A tyrosine in a Pro-Tyr-Asn loop is the most distinctive residue of this site, offering both an aromatic face and a hydroxyl. It belongs to the target, a type II toxin-antitoxin system PemK/MazF family toxin from Flavobacteriales. Every structure and every effect on binding described here came from computation, not experiment.

Target sequence: MAFNRGDIIEIVFELPYNESSKPHPVIIISNDDVYEQDGLYICVMITHMKSKDQYTFEITDEMLVKQGDGEFSQARCHLITNVSDEDIITNGNRNSMKLNFIERLVTHIETVALR

Starting nanobody (VHH): QVQLVESGGGSVQAGGSLRLSCAASGQTLDIFLMGWFRQAPGKEREGVAALFPEDGDTYYADSVKGRFTVSLDNAKNTVYLQMNSLKPEDTALYYCAAVLMGFIGRGTRVEFQYWGQGTQVTVSA

Predicted complex (target, then binder):
Amino acid sequence: MAFNRGDIIEIVFELPYNESSKPHPVIIISNDDVYEQDGLYICVMITHMKSKDQYTFEITDEMLVKQGDGEFSQARCHLITNVSDEDIITNGNRNSMKLNFIERLVTHIETVALR
Amino acid sequence: QVQLVESGGGSVQAGGSLRLSCAASGQTLDIFLMGWFRQAPGKEREGVAALFPEDGDTYYADSVKGRFTVSLDNAKNTVYLQMNSLKPEDTALYYCAAVLMGFIGRGTRVEFQYWGQGTQVTVSA
Repeated sequence: MAFNRGDIIEIVFELPYNESSKPHPVIIISNDDVYEQDGLYICVMITHMKSKDQYTFEITDEMLVKQGDGEFSQARCHLITNVSDEDIITNGNRNSMKLNFIERLVTHIETVALR
Repeated sequence: QVQLVESGGGSVQAGGSLRLSCAASGQTLDIFLMGWFRQAPGKEREGVAALFPEDGDTYYADSVKGRFTVSLDNAKNTVYLQMNSLKPEDTALYYCAAVLMGFIGRGTRVEFQYWGQGTQVTVSA
């Protein structure tokens, strides 16, 4: 299953506690060429966290393609990871961020973490 | 960078209780997965409990389920481990640990980045 820039997906990671695993939302910020080259997505962590700092990009329901319910509070613009198909929960429900807001998110990442 | 300092360790009789504290400085805890680990002499370090500050989810080793509770005080930037019904096999050096959420999902197993120096818990028969 292919995913696109701006898609909000859930990834699984293994905890060192009785082989427990936890789903967690991330947003894809990489383009198609990254996936075509190496089979990876570059993603930014999404949290329910309410406190704000310079790394916060607030997520509101108007930014989302599907109707949101306030589940996502912010993207953490310094918490960037790569994700392969094996890490993605196959039947997880997903949303997407509208294109103009993806561009704002990427600009914020650049501003607070990359220059 | 986050610095973690554990406290609350000590000696107690079997069946007793202790509450460990992990005070964090330098960063708010809600960008981390928080964990408690322990290591008894001559044994490998093992995970005891974990807490996700962002949504409050908790996880426990089978050996401590129902006896230990991990919790968070956001105002004090502190994670607690309430240990009840203590047994001699709970004797260990207990560590608080943290990992940034962005480091999770890099392959197979979560690896914690930041560690406290530990606090000793000794449970007498």

Numbering runs sequentially along each chain, without an antibody scheme. In the starting model that tyrosine, target Tyr17, lay against the binder's Phe37 and Ala50. All substitutions were in the binder, each made on the current lead, initially the starting design.

## Step 1: positions 33, 52 and 102

Compared with the current lead, p.Leu33Ile, p.Phe52Tyr and p.Gly102Thr together were predicted to reduce affinity. Phe52 in CDR2 had packed against target Leu15 and Lys22, while Leu33 (CDR1) and Gly102 (CDR3) only grazed the target. The variant could not be placed reliably, leaving the cause unresolved.

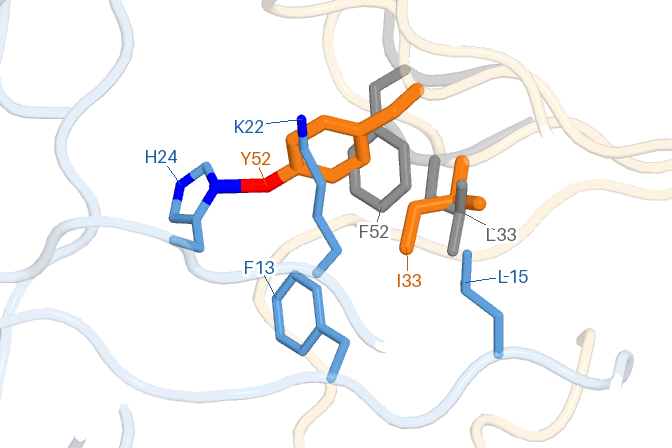
p.Phe52Tyr and p.Leu33Ile near target Leu15 and Lys22, with old side chains gray, new ones orange and target residues blue. These views use one predicted model apiece and draw its polar contacts as dashes; a bond that most other predictions lack is treated as absent in the text.

## Step 2: positions 52 and 55

When introduced into this binder, p.Phe52Tyr and p.Asp55Thr impaired predicted binding. No dependable complex emerged. Both original residues met target Lys22, Phe52 by packing and Asp55 (CDR2) through a salt bridge, so either the added hydroxyl or the missing charge could have mattered.

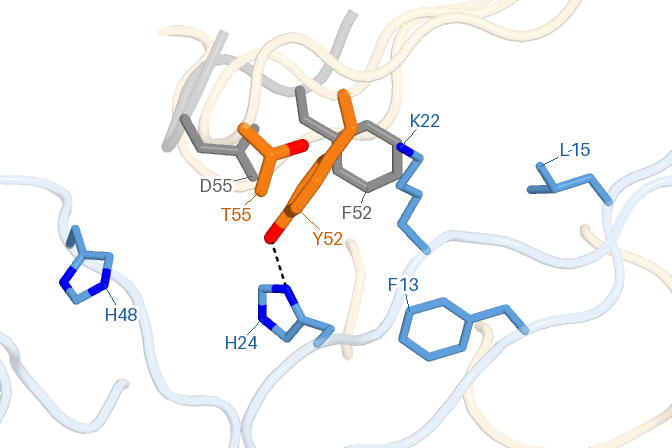
p.Phe52Tyr and p.Asp55Thr near target Leu15 and Lys22.

## Step 3: positions 54, 101 and 106

The combination of p.Glu54Asp, p.Met101Phe and p.Arg106Ser was worth a look, because it hardly moved predicted binding. Glu54 (CDR2) had hydrogen-bonded to target His24 and packed on Thr47; the shorter aspartate lay against His48 and Met49. In CDR3, Phe101 packed on target His24 and Thr47, while Ser106 gave up a marginal contact. The lead stayed.

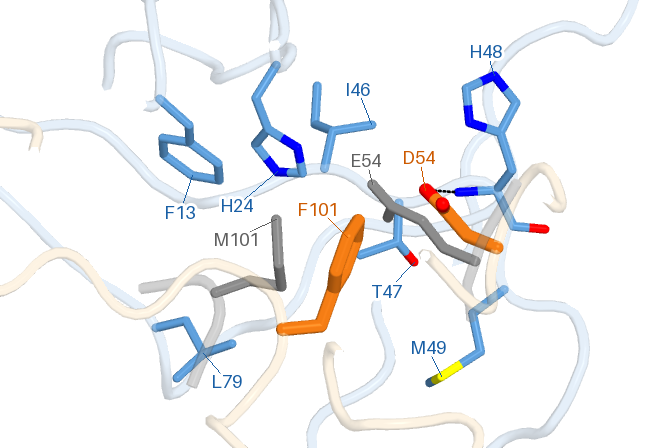
p.Glu54Asp and p.Met101Phe near target His24, Thr47, His48 and Met49.

## Step 4: positions 102 and 112

The variant with p.Gly102Asn and p.Phe112Met was expected to lose affinity. Its pose was uncertain. Phe112 (CDR3) had rested on target Pro16, and Gly102 had skimmed Met45, Leu79 and Thr81, where a side chain may not fit.

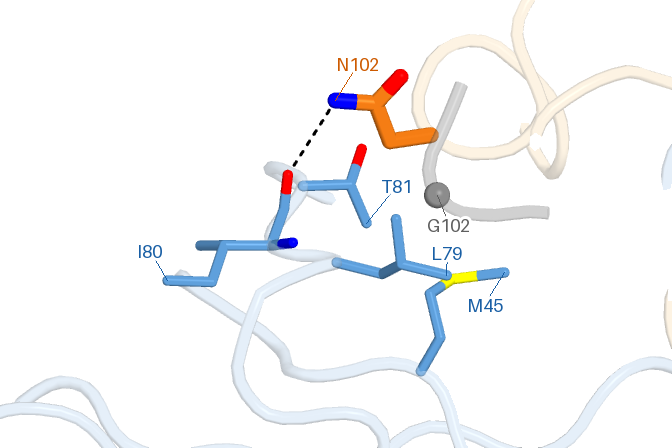
p.Gly102Asn near target Met45, Leu79 and Thr81.

## Step 5: positions 30 and 110

Relative to the lead, p.Asp30Ser with p.Val110Pro was predicted to reduce affinity. Asp30 (CDR1) had hydrogen-bonded to target Ser51. Val110 (CDR3) had packed on target Phe13 and paired backbones with Glu14. Proline lacks an amide hydrogen and could disturb that pairing, though no trustworthy structure was available to check.

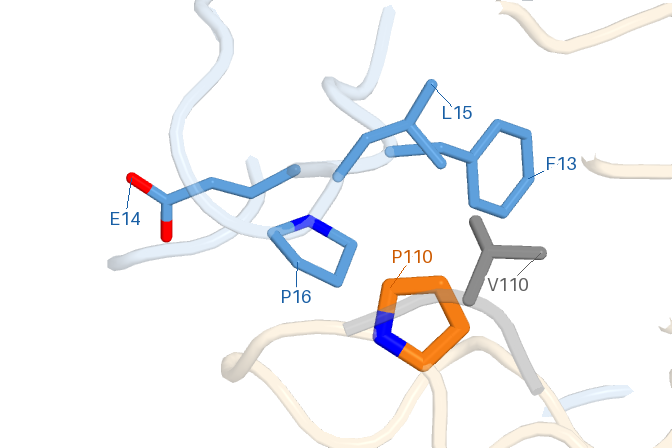
p.Val110Pro near target Phe13 and Glu14.

## Step 6: position 105

Introduced alone, p.Gly105Ala had no appreciable effect on modelled binding. This CDR3 glycine had brushed target Ile11, Phe13 and Asn82, and alanine made no lasting contact. Binder Glu54 gained a hydrogen bond to target Thr47, but the lead was unchanged.

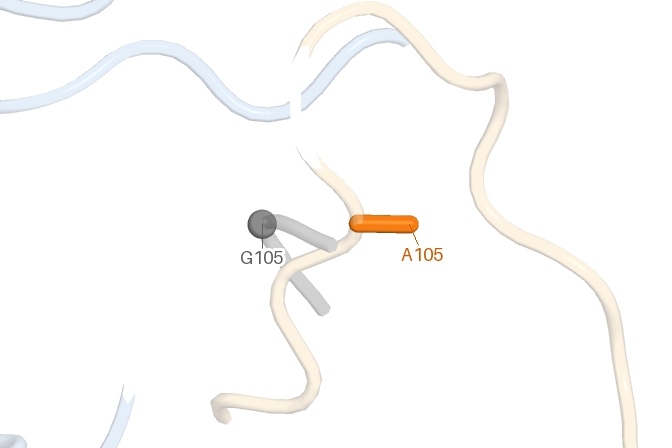
p.Gly105Ala, with the old binder laid onto the new pose and no target residue close enough to draw.

## Step 7: position 112

It was worth looking at p.Phe112Tyr, which left predicted binding about level. Tyrosine kept the packing on target Pro16 and added packing and a hydrogen bond with Tyr17. A new hydrogen bond may only repay the cost of shedding water. The substitution was not kept.

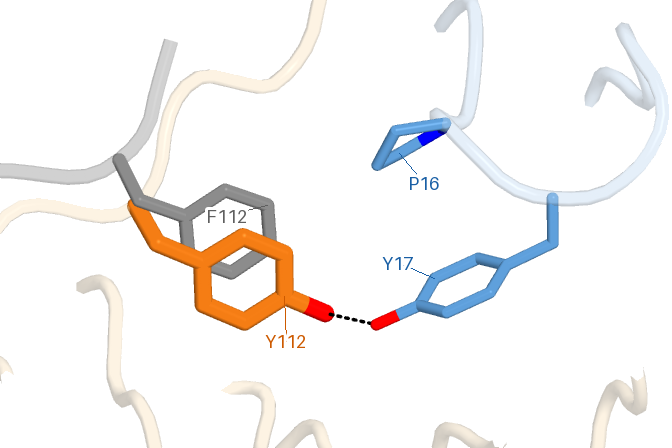
p.Phe112Tyr beside target Pro16 and Tyr17.

## Step 8: positions 59, 102 and 109

The variant carrying p.Tyr59Thr, p.Gly102Tyr and p.Arg109Lys was computed to lose affinity. Tyr59 (CDR2) had covered target Leu15, Ser20 and Lys22, a span threonine could hardly match, while Arg109 (CDR3) just reached Glu14. Crowding at position 102 was also plausible, and the binder found no convincing placement.

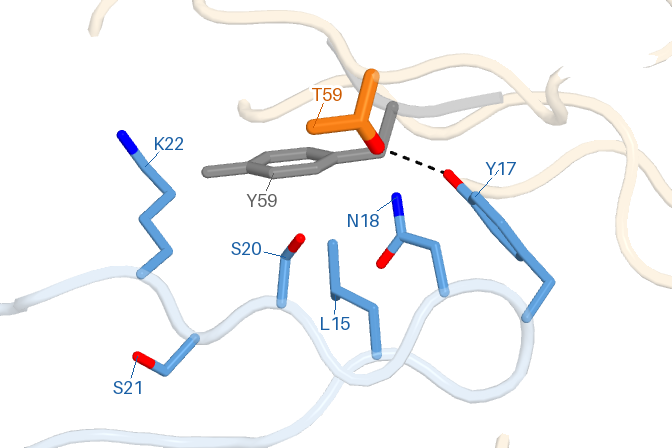
p.Tyr59Thr near target Leu15, Ser20 and Lys22.

## Step 9: positions 55 and 110

Against the lead, p.Asp55Thr plus p.Val110Thr was predicted to weaken affinity. The pair removed a charge facing target Lys22 and put a hydroxyl where valine had met target Phe13. Either could have been costly; the modelled complex was too doubtful to tell.

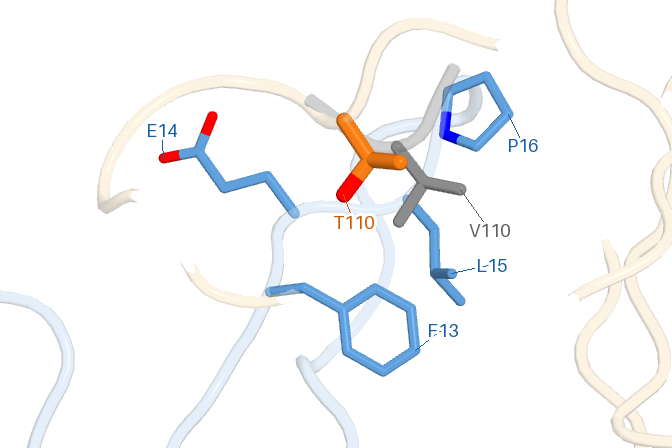
p.Val110Thr near target Phe13 and Glu14.

## Step 10: positions 59 and 110

Placed in this binder, p.Tyr59Leu and p.Val110Lys impaired computed binding. Leucine lacks the flat ring that had lain on target Leu15, Ser20 and Lys22, and lysine brought a charge to a hydrophobic contact with Phe13. Again the pose was unreliable.

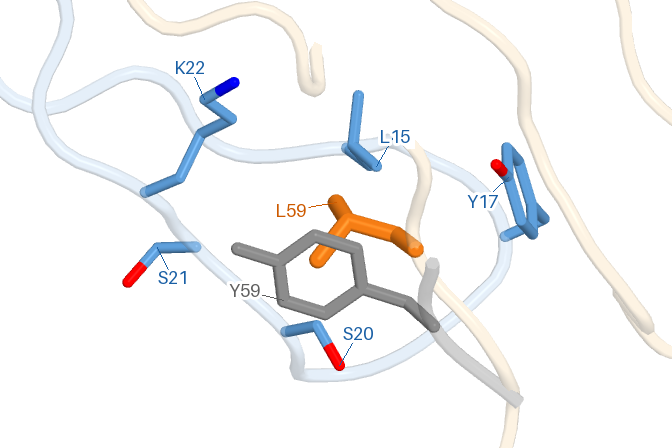
p.Tyr59Leu near target Leu15, Ser20 and Lys22.

## Step 11: positions 29 and 109

The pair p.Leu29Phe and p.Arg109Pro deserved a look, because it improved predicted binding. Leu29 (CDR1) had made no stable contact, whereas phenylalanine reached target Ser51 and Asp53. Pro109 packed on target Glu14 and may have stiffened CDR3.

The pose also shifted. Binder Asp30 exchanged its hydrogen bond to target Ser51 for a salt bridge with Arg76, and binder Glu54 gained a hydrogen bond to target Thr47. Neither substitution could be credited alone, and both entered the new lead.

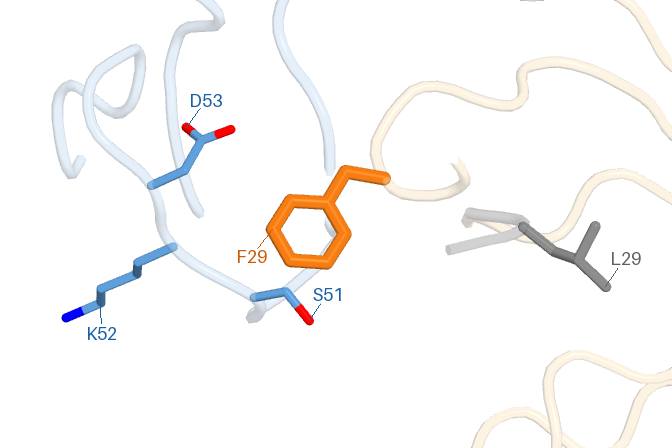
p.Leu29Phe near target Ser51 and Asp53, with the old binder laid onto the new pose.

## Step 12: positions 33 and 55

The p.Leu33Ser and p.Asp55Ser variant was expected to lose affinity. No credible pose was found. Leu33 had only skirted target Leu15, but serine cannot replace Asp55's salt bridge to target Lys22. Every variant lacking that charge fared worse, although none tested it alone.

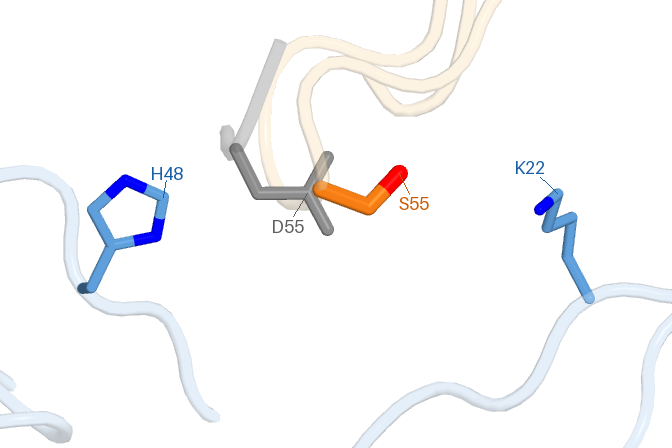
p.Asp55Ser near target Lys22 and His48.

## Step 13: positions 29, 104 and 108

Compared with the lead, p.Phe29Leu, p.Ile104Phe and p.Thr108Gly were predicted to preserve affinity. Leu29 let go of target Ser51 and Asp53, and binder Asp30 lost its salt bridge. In CDR3, Phe104 packed on target Phe13 as isoleucine had, and position 108 stayed peripheral. Phe29 thus looked dispensable in this combination, but the lead stood.

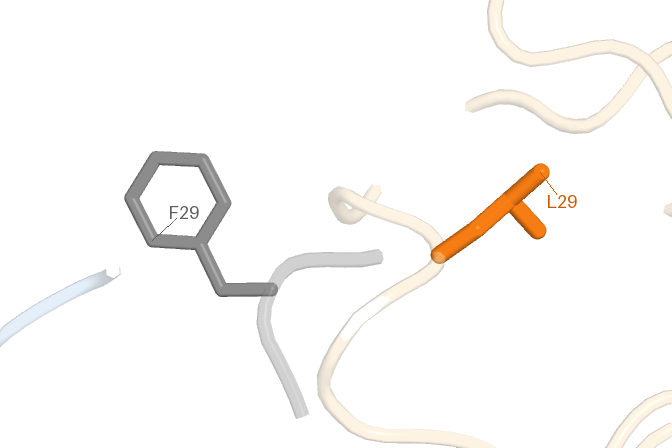
p.Phe29Leu, with the old binder laid onto the new pose and no target residue near enough to draw.

## Step 14: positions 29 and 30

Introduced together, p.Phe29Thr and p.Asp30Ser had little effect on predicted binding. Thr29 still touched target Ser51, while Ser30 dropped the aspartate's contacts with Arg76, His78 and Leu79. That salt bridge was apparently not essential. Neither substitution was kept.

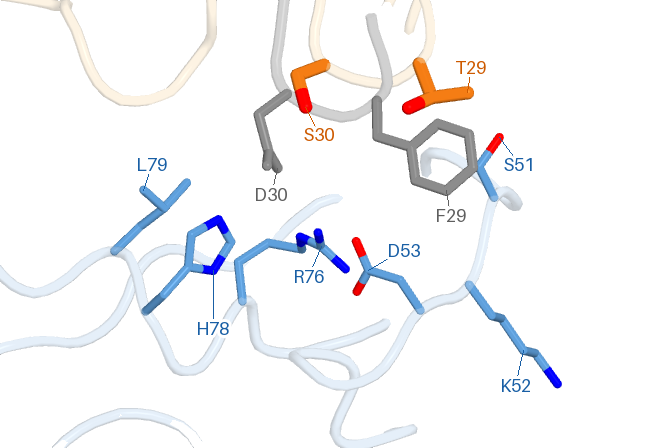
p.Phe29Thr and p.Asp30Ser near target Ser51, Arg76, His78 and Leu79.

## Step 15: positions 54, 105 and 106

The set p.Glu54Asp, p.Gly105Arg and p.Arg106Asn was worth a look, because it improved modelled binding. Asp54 gave up hydrogen bonds to target His24 and Thr47 but bonded to His48 and the backbones of His48 and Met49. Asn106 replaced a salt bridge to target Asp87 with a hydrogen bond and kept another to the Asn82 backbone. Arg105 merely grazed target Phe13.

Shorter polar side chains may have cost less to immobilize, though p.Glu54Asp had been part of a neutral set in step 3. All three were carried forward.

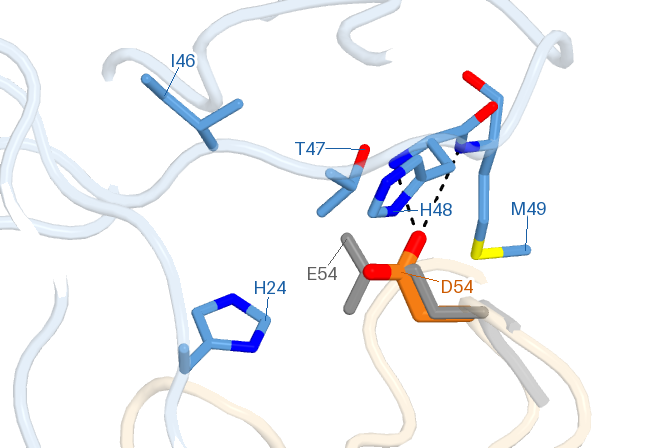
p.Glu54Asp near target His24, Thr47, His48 and Met49.

## Step 16: position 112

The p.Phe112Ile variant was predicted to gain affinity by a large margin. Isoleucine kept the contact with target Pro16 but left Tyr17, which binder Leu33 now packed against. Binder Phe32 moved from target His24 to Leu15 and Lys22. A compact, branched side chain may have let CDR1 settle better than either aromatic ring had allowed; methionine had only been tried alongside p.Gly102Asn. This became the lead.

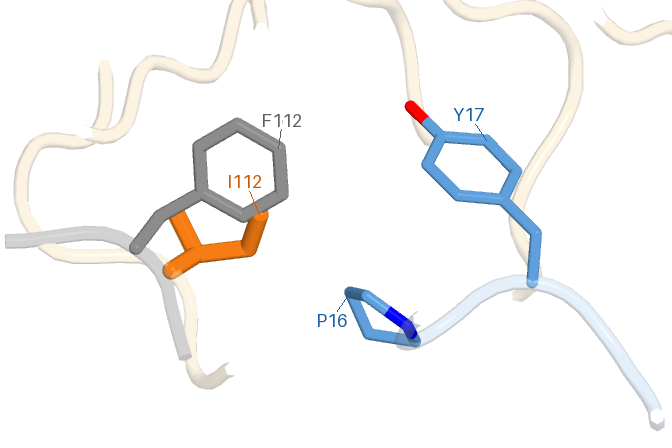
p.Phe112Ile beside target Pro16 and Tyr17.

## Step 17: position 101

Compared with the lead, p.Met101Phe was predicted to preserve affinity. The ring added target Met45 to methionine's contacts with His24 and Thr47, while binder Asp30 lost its packing on target Leu79. Extra bulk brought no evident benefit, and methionine stayed.

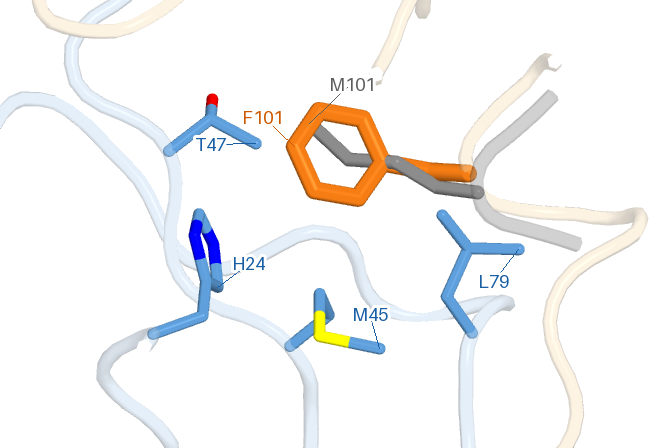
p.Met101Phe near target His24, Met45 and Thr47.

## What the predictions favored

The best design came from step 16. It carried p.Leu29Phe, p.Glu54Asp, p.Gly105Arg, p.Arg106Asn, p.Arg109Pro and p.Phe112Ile, and its confidently modelled interface was predicted to bind far better than the start.

Final sequence: QVQLVESGGGSVQAGGSLRLSCAASGQTFDIFLMGWFRQAPGKEREGVAALFPDDGDTYYADSVKGRFTVSLDNAKNTVYLQMNSLKPEDTALYYCAAVLMGFIRNGTPVEIQYWGQGTQVTVSA

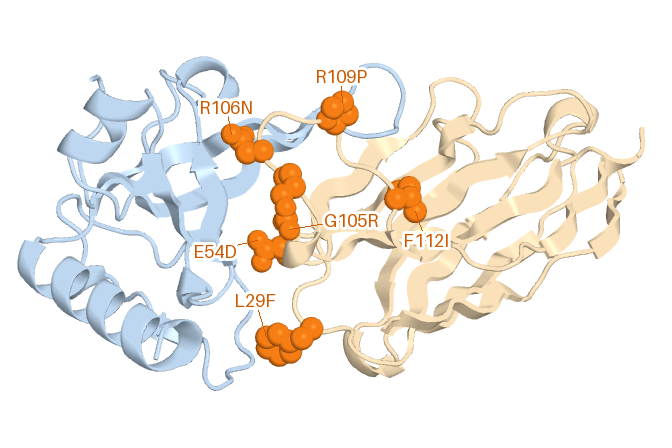
The final complex, with the target pale blue, the binder pale orange and side chains that differ from the start as orange spheres.

The predictions favored hydrophobic packing around target Pro16 and Tyr17, supplied by binder Leu33, Phe37, Ala50, Tyr59 and, most clearly, isoleucine rather than phenylalanine at 112. Target Lys22 was met by rings at binder positions 32 and 52 and by aspartates at 55 and 57. Target Phe13 accepted isoleucine or phenylalanine at binder position 104, and Val110 paired backbones with target Glu14. Short polar residues at binder positions 54 and 106 suited target His48 and Asp87, while positions 29, 30 and 101 appeared tolerant.

The predictions argued against neutralizing Asp55, adding a side chain at Gly102, or replacing Leu33, Phe52, Tyr59 or Val110, although each was only changed in combination. They also gave no reason to add contacts for their own sake, since the extra ones from Tyr112 and Phe101 left computed binding about the same.